User: The target is murein DD-endopeptidase MepM from an unclassified Microbacterium.

Target sequence: MARQFWEYPISGDTAAHKRRGGGPATDYAVPSGTALYAPFTGRIEPFANEDGGKGIRLVGSRFTLNVQHLSRNDLYKRNALRLWRTRIAISGNTGKSTGPHVHAWILDRKTGRRMSFLEWQRMRGHRLAAASKRFLGIK

Starting binder sequence: MTLEERYDLGLEKIDKDYDKDIDKDTYEKQLIKLYMSMMDFIPDPTDDPEYLEKVAELKDEADELYKKGDYEGIKDIILEREALYEEYFDELF

Co-folded model of the target and the binder:
Amino acid sequence: MARQFWEYPISGDTAAHKRRGGGPATDYAVPSGTALYAPFTGRIEPFANEDGGKGIRLVGSRFTLNVQHLSRNDLYKRNALRLWRTRIAISGNTGKSTGPHVHAWILDRKTGRRMSFLEWQRMRGHRLAAASKRFLGIK
Amino acid sequence: MTLEERYDLGLEKIDKDYDKDIDKDTYEKQLIKLYMSMMDFIPDPTDDPEYLEKVAELKDEADELYKKGDYEGIKDIILEREALYEEYFDELF
Repeated sequence: MARQFWEYPISGDTAAHKRRGGGPATDYAVPSGTALYAPFTGRIEPFANEDGGKGIRLVGSRFTLNVQHLSRNDLYKRNALRLWRTRIAISGNTGKSTGPHVHAWILDRKTGRRMSFLEWQRMRGHRLAAASKRFLGIK
Repeated sequence: MTLEERYDLGLEKIDKDYDKDIDKDTYEKQLIKLYMSMMDFIPDPTDDPEYLEKVAELKDEADELYKKGDYEGIKDIILEREALYEEYFDELF
């Protein structure tokens, strides 16, 4: 399985973004031109703005992933289905960015709360570990 | 070969074909065909009879839609099954 964007070194976190007036997010030092893969099944929503450059949202059943500073956000049509682990975009250094990286955050649409990608992973990791204990005999 | 390995190999082939094939609608159909080939092997997160019954109903509906060539309907089924999974997680915590 290809290296996931969250397996690259963290170059920025929520505290760093807050000092710059931004919301929760995690920056990963991903080289430009790196394929990004879906952490969950969802539909693609491309977007762009001056600060974040090219971005996509991956709209799942509950969570929306946001990834920004992409070189390519146009691989798939709006609302295209992307299954877990399928390619969703290509990293870059677009928008207001001082070097190649992926700026990643999660919206919990049930609560309206924004989380950094790292915070979301920690939450999911805990819940997944508990679920795995229940499924150890189920294959 | 594990289920994850089969899934990853299927995805690699589809992505390789997509990069060579300019028809994005064909790509999405291949992705749905991969899902349909594997949906009976996806592990359930629980042995709760109510959950398993709901998943079985979704699988039956997906099979009927697949016979009709209604791939848009199957996308809705995939997302509905993901929503059931997320509901189960909330009930655990």

All structures and outcomes here come from computer modelling, so real binding may differ.

The first design makes binder mutations E28A, L79P and E82Y. E28 hydrogen-bonds to the target's L81 backbone, L79 rests against target R43 and L81, and E82 against target T41. True or false: this variant is predicted to bind less tightly than the starting binder, our incumbent.

Advisor: True, far less tightly. The model cannot place it reliably, so new contacts are unknown. Proline may distort helix 4, though any of the mutations could contribute.

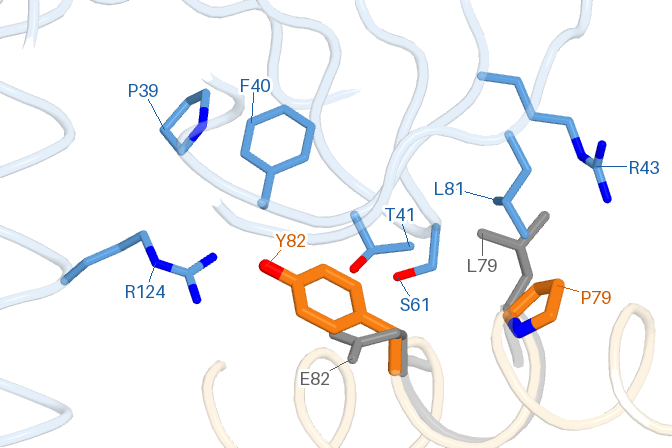
L79P and E82Y near target T41, R43 and L81, with old side chains gray, new ones orange and target residues blue. Here and below, any dashes link polar atoms that lie close in one sampled model; the text counts only contacts that most of the models share.

User: Next come D44G and E86R. Loop residue D44 has no steady target contact, while E86 forms a salt bridge with target R124. True or false: the binder is no longer predicted to bind as well as the incumbent.

Advisor: True, it binds much less well in the model, and its position is uncertain. An arginine facing target R124 plausibly turns attraction into repulsion.

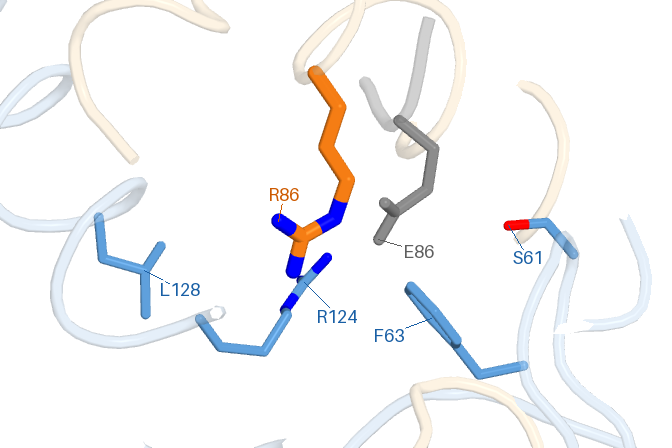
E86R, overlaid on the earlier design's pose, near target F63 and R124.

User: D8, in helix 1, lies against target R85 and forms a salt bridge with it. Does D8S compromise predicted recognition?

Advisor: Yes, recognition is compromised, and no dependable arrangement emerges. Serine, short and uncharged, probably offers R85 too little.

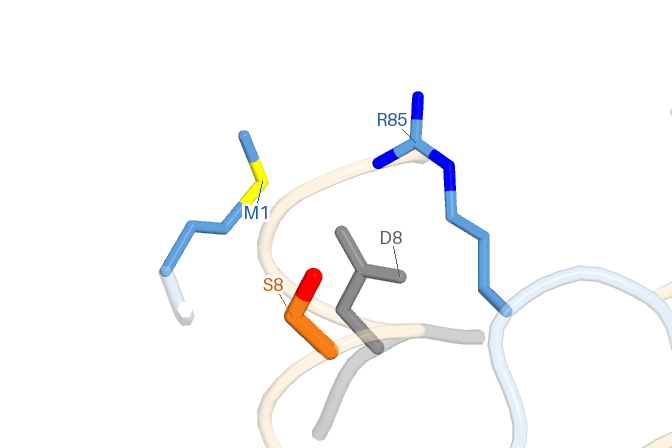
D8S near target M1 and R85.

User: D19 pairs with target R87, and F89 leans on target R127 and L128. If D19P and F89G were made, would predicted binding suffer?

Advisor: Yes, severely, leaving the docking uncertain. Both side-chain interactions are removed, and proline and glycine both tend to destabilize helices, so either could be responsible.

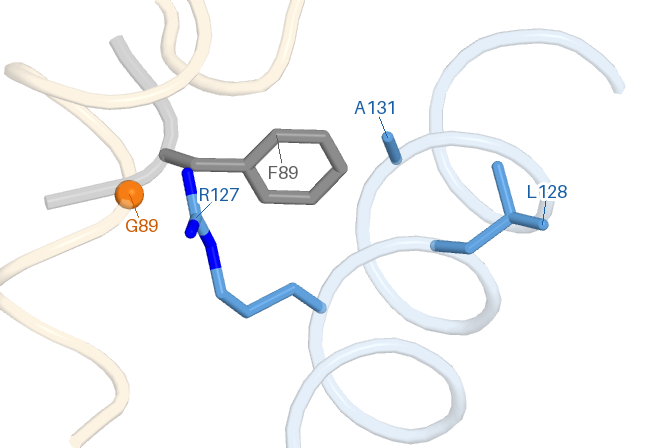
F89G near target R127, L128 and A131.

User: E4 forms a salt bridge with target R85. Y18 touches target Y76 and hydrogen-bonds to the target's L75 backbone. Describe the change in predicted affinity from E4K with Y18L.

Advisor: Predicted affinity falls sharply, with no trustworthy placement. Lysine may repel R85, and leucine lacks tyrosine's hydrogen-bonding hydroxyl.

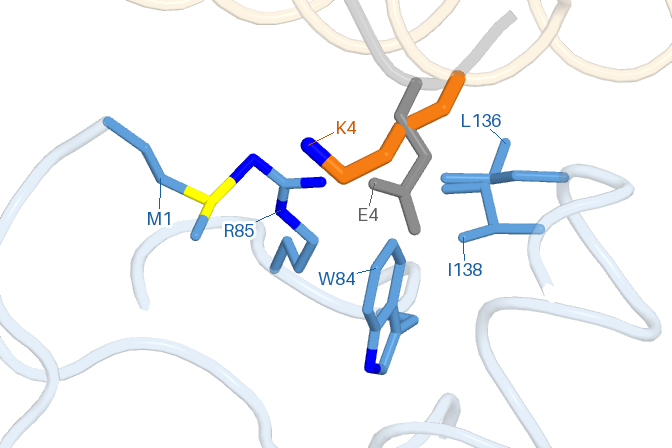
E4K near target M1, W84 and R85.

User: In helix 2, K24 grazes target L75 and Y76, and E28 bonds to the target's L81 backbone. True or false: the K24R, E28R variant is predicted to bind less tightly than the incumbent.

Advisor: True, by a wide margin, and its contacts cannot be read reliably. Added positive charge may suit this arginine-rich surface poorly.

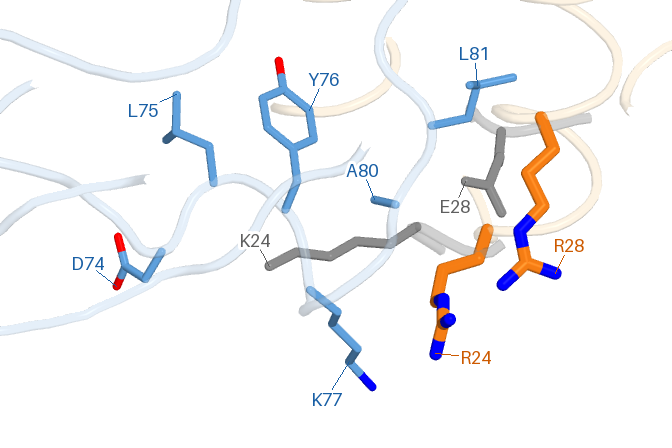
K24R and E28R near target L75, Y76, K77 and L81.

User: Loop residue T46 has no steady contact, D90 forms salt bridges with target R62, K110 and R127, and F93 touches target R127 and A130. True or false: with T46I, D90L and F93E, predicted binding falls below the incumbent's.

Advisor: True, it falls, and the model finds no convincing fit. Losing the charge at D90 is a plausible cause, but it is not isolated.

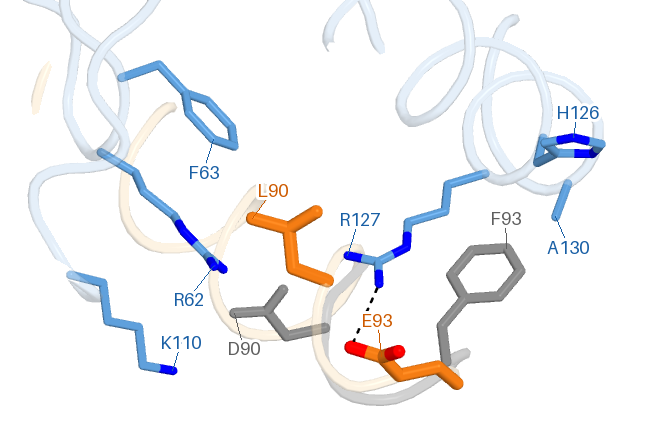
D90L and F93E near target R62, K110, R127 and A130.

User: L31, in helix 2, nestles against target L83. Does L31F compromise predicted recognition?

Advisor: Yes. The binder's placement is doubtful, but the larger, rigid ring may crowd a spot that accommodates leucine.

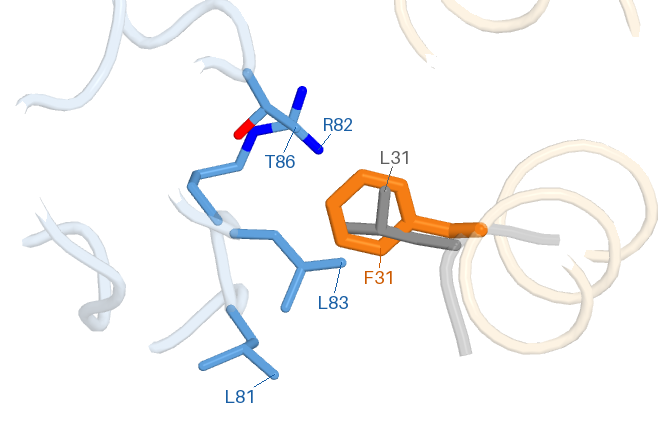
L31F near target L81, R82, L83 and T86.

User: E86 pairs with target R124, and F89 contacts target R127 and L128. If E86P and F89L were made, would predicted binding suffer?

Advisor: Yes, greatly, and no reliable complex results. Proline removes the salt bridge and probably disrupts helix 4, which could mask any effect of the leucine.

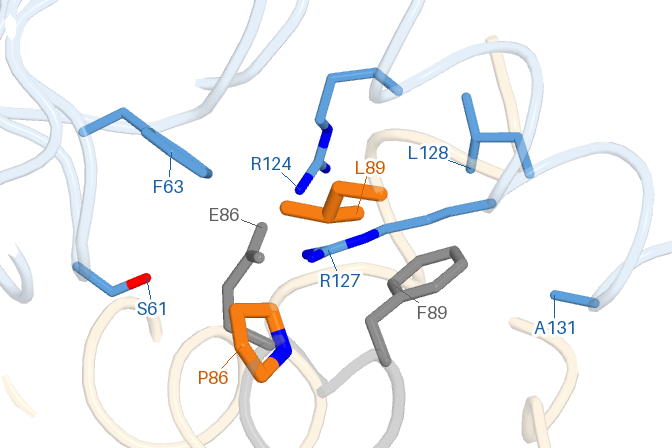
F89L and E86P, overlaid on the earlier design's pose, near target R124, R127 and L128.

User: Describe the change in predicted affinity when F89L, again replacing the ring beside target R127 and L128, comes with D21G, at a loop position with no steady contact.

Advisor: Predicted affinity rises, making this the incumbent. L89 touches only target L128, and G21 stays off the interface. Binder E86 gains contact with target R62, while D8 keeps its salt bridge but lies less snugly against target R85. These contacts do not clearly explain the gain, but they accompany a tolerated leucine, pointing to proline as the previous design's problem.

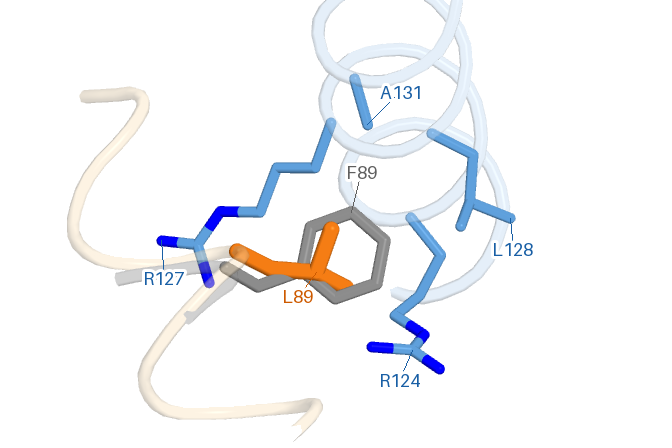
F89L near target R124, R127, L128 and A131.

User: L92, at the end of helix 4, touches target A131 and R134. True or false: the L92D variant is predicted to bind less tightly than the incumbent.

Advisor: True. D92 forms a salt bridge with R134 but loses A131, and binder L79 and E86 lose contact with target T41 and R62, respectively. Nonpolar contact seems worth more here than another charge pair.

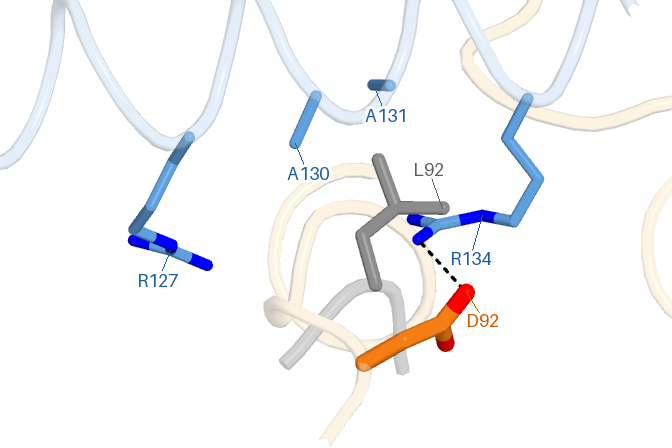
L92D near target A131 and R134.

User: D8 pairs with target R85, and F93 rests on target R127. True or false: with D8M and F93M, the binder is no longer predicted to match the incumbent.

Advisor: False; predicted binding is about equal, and the incumbent stays. M8 lies against target M1 and R85, M93 keeps R127, and binder Y7 loses contact with R85. Methionine's reach may compensate for the missing salt bridge in a way serine's cannot.

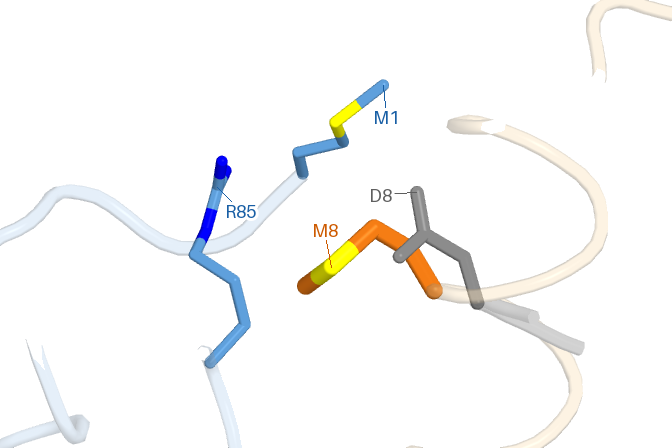
D8M near target M1 and R85.

User: E4 now only brushes target R85, while E86 touches target R62 and F63 and pairs with target R124. Do E4V and E86L compromise predicted recognition?

Advisor: Yes, recognition is compromised. V4 still brushes R85, but L86 keeps only F63. Losing the contacts with R62 and R124 is the likelier cause.

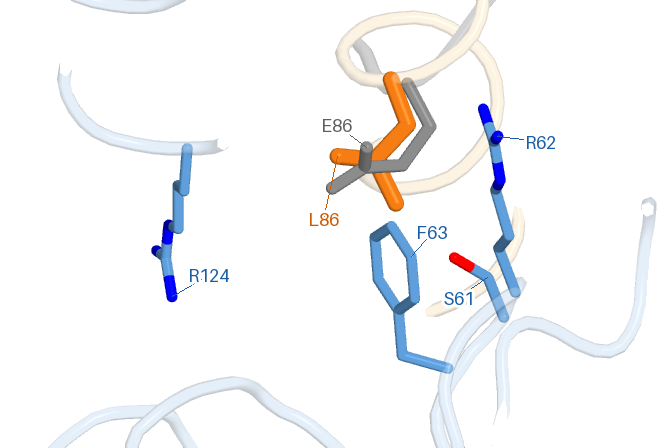
E86L near target R62, F63 and R124.

User: T46 skims target F135, E86 engages target R62, F63 and R124, and L89 touches target L128. If T46I, E86Y and L89E were made, would predicted binding suffer?

Advisor: No, it would improve, and all three pass into the new incumbent. Y86 lies against R62, F63 and R124, while E89 forms salt bridges with target R124 and R127. I46 has no steady contact. Binder K24 and P45 now reach target K77 and A131, respectively, and the binder's A83 backbone bonds to target S61. Plausibly the ring supplies broad contact while E89 takes over the charge pairing.

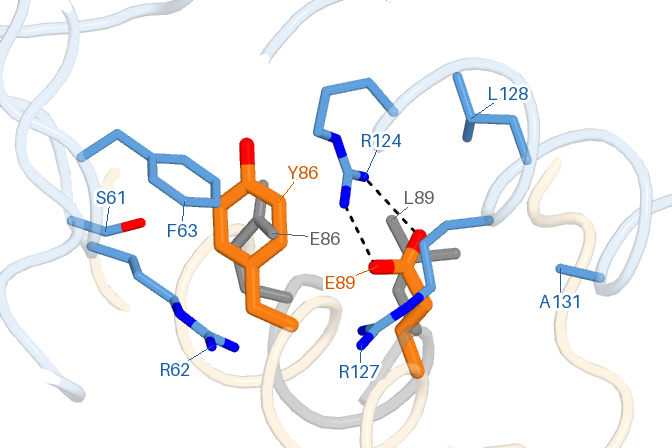
E86Y and L89E near target R62, F63, R124 and R127.

User: D8 touches target M1 and pairs with target R85, and Y86 covers target R62, F63 and R124. Describe the change in predicted affinity from D8N with Y86E.

Advisor: Predicted affinity drops steeply. N8 hardly reaches M1 or R85, and E86 offers just a salt bridge to R124. Binder K24 and L31 shift partners, and P45 loses target A131. Giving up both the charge at 8 and the ring at 86 probably explains the drop.

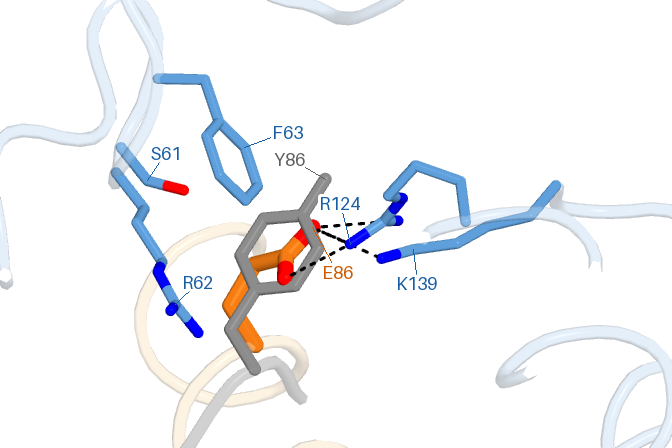
Y86E near target R62, F63 and R124.

User: D76 pairs with target R43, E82 grazes target T41 and S61, and E89 bridges target R124 and R127. True or false: the D76Q, E82Q, E89M variant is predicted to bind less tightly than the incumbent.

Advisor: True. Q82 gains hydrogen bonds to T41 and S61, and M89 contacts target R127, L128 and A131, but Q76 scarcely meets R43. The lost salt bridges apparently outweigh the gains.

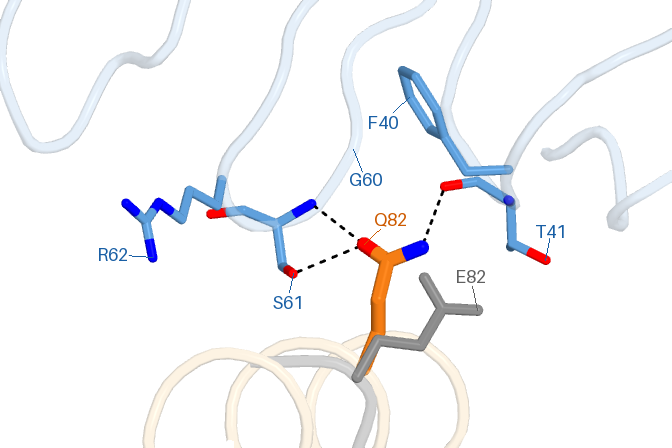
E82Q near target T41, G60 and S61.

User: L11, in helix 1, sits against target R85 and T86. True or false: with L11V, predicted binding falls short of the incumbent's.

Advisor: False; it binds better in the model and becomes the incumbent. V11 keeps T86 and gives up R85. A smaller side chain may let the helix settle more comfortably, though the contacts alone do not explain the gain.

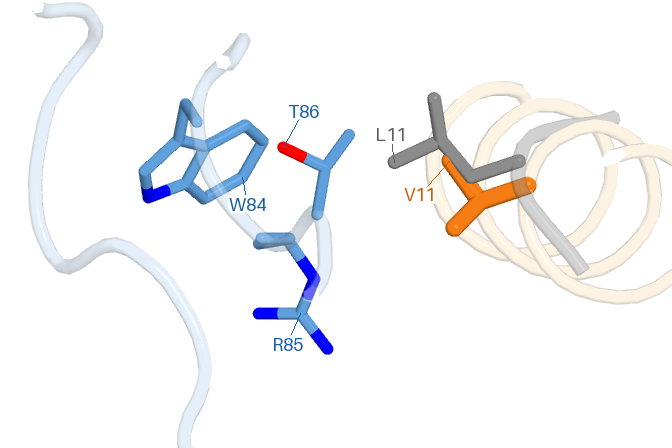
L11V near target W84, R85 and T86.

User: Loop residue D47 touches target F135, and E89 pairs with target R124 and R127. Do D47V and E89H compromise predicted recognition?

Advisor: Yes. V47 has no steady contact, and H89 merely grazes target L128. Despite some new contacts nearby, binder Y86 loses R124, D90 its salt bridge to R127, and F93 its contact with target A130. The acid at 89 may help hold this region in place.

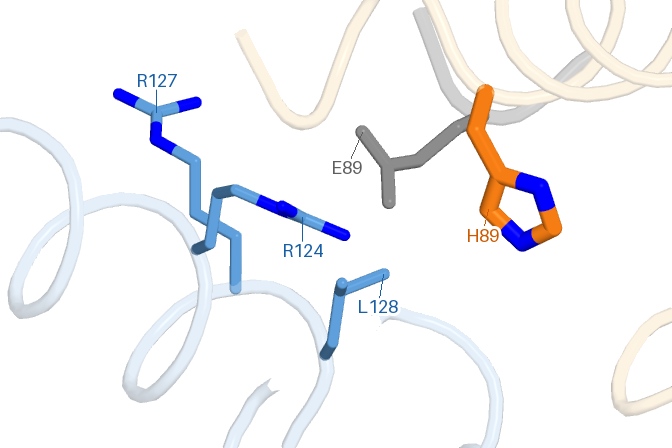
E89H near target R124, R127 and L128.

User: I46 has no steady target contact. If I46T were made, restoring the original residue, would predicted binding suffer?

Advisor: No, it would improve, giving a new incumbent. T46 only skims target F135. Elsewhere, binder L34 gains target L83, and binder M38 and F41 gain target W84, while Y27, I78 and E89 each lose some contact. The benefit looks indirect, and suggests that T46I was not what helped earlier.

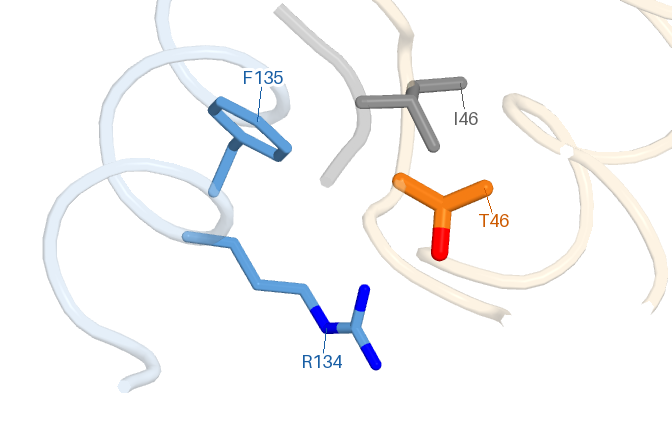
I46T near target R134 and F135.

User: Which design is best overall, and what does this target want?

Advisor: This last incumbent, with L11V, D21G, E86Y and F89E, is predicted to bind far better than the start, and its interface is modelled with confidence.

Final sequence: MTLEERYDLGVEKIDKDYDKGIDKDTYEKQLIKLYMSMMDFIPDPTDDPEYLEKVAELKDEADELYKKGDYEGIKDIILEREALYYEYEDELF

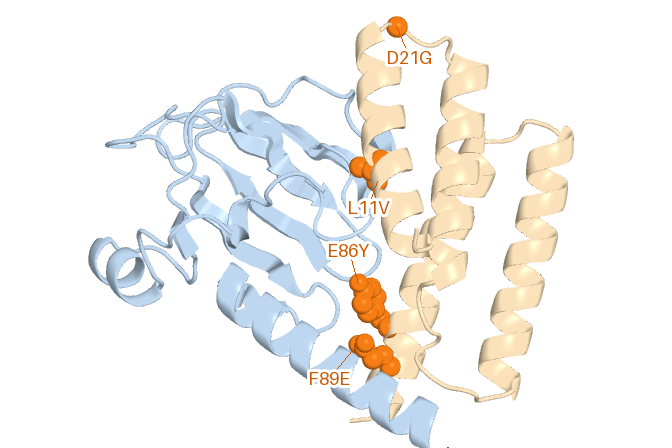
The whole final complex, with the target pale blue, the binder pale orange and side chains that differ from the start as orange spheres.

The predictions favor acids facing the target's basic residues: binder E4 and D8 at R85, D15 at R82, D19 at R87, E72 and D76 at R43, E89 at R124, and D90 at R62, K110 and R127. Methionine appears tolerable at 8.

They also favor nonpolar and aromatic contact. Binder Y7, L31, L34, Y35, M38 and F41 surround target L83 and W84, and binder Y18 and L79 meet target Y76 and L81, respectively. Valine is preferred to leucine at 11, leucine to phenylalanine at 31, leucine to aspartate at 92, and threonine to isoleucine at 46. Tyrosine at 86, covering target R62, F63 and R124, does well alongside glutamate at 89.

They disfavor short neutral residues at 8 and, judging from combined mutations, proline or glycine within helices, added positive charge facing the target, and removing the acids at 76, 89 and 90.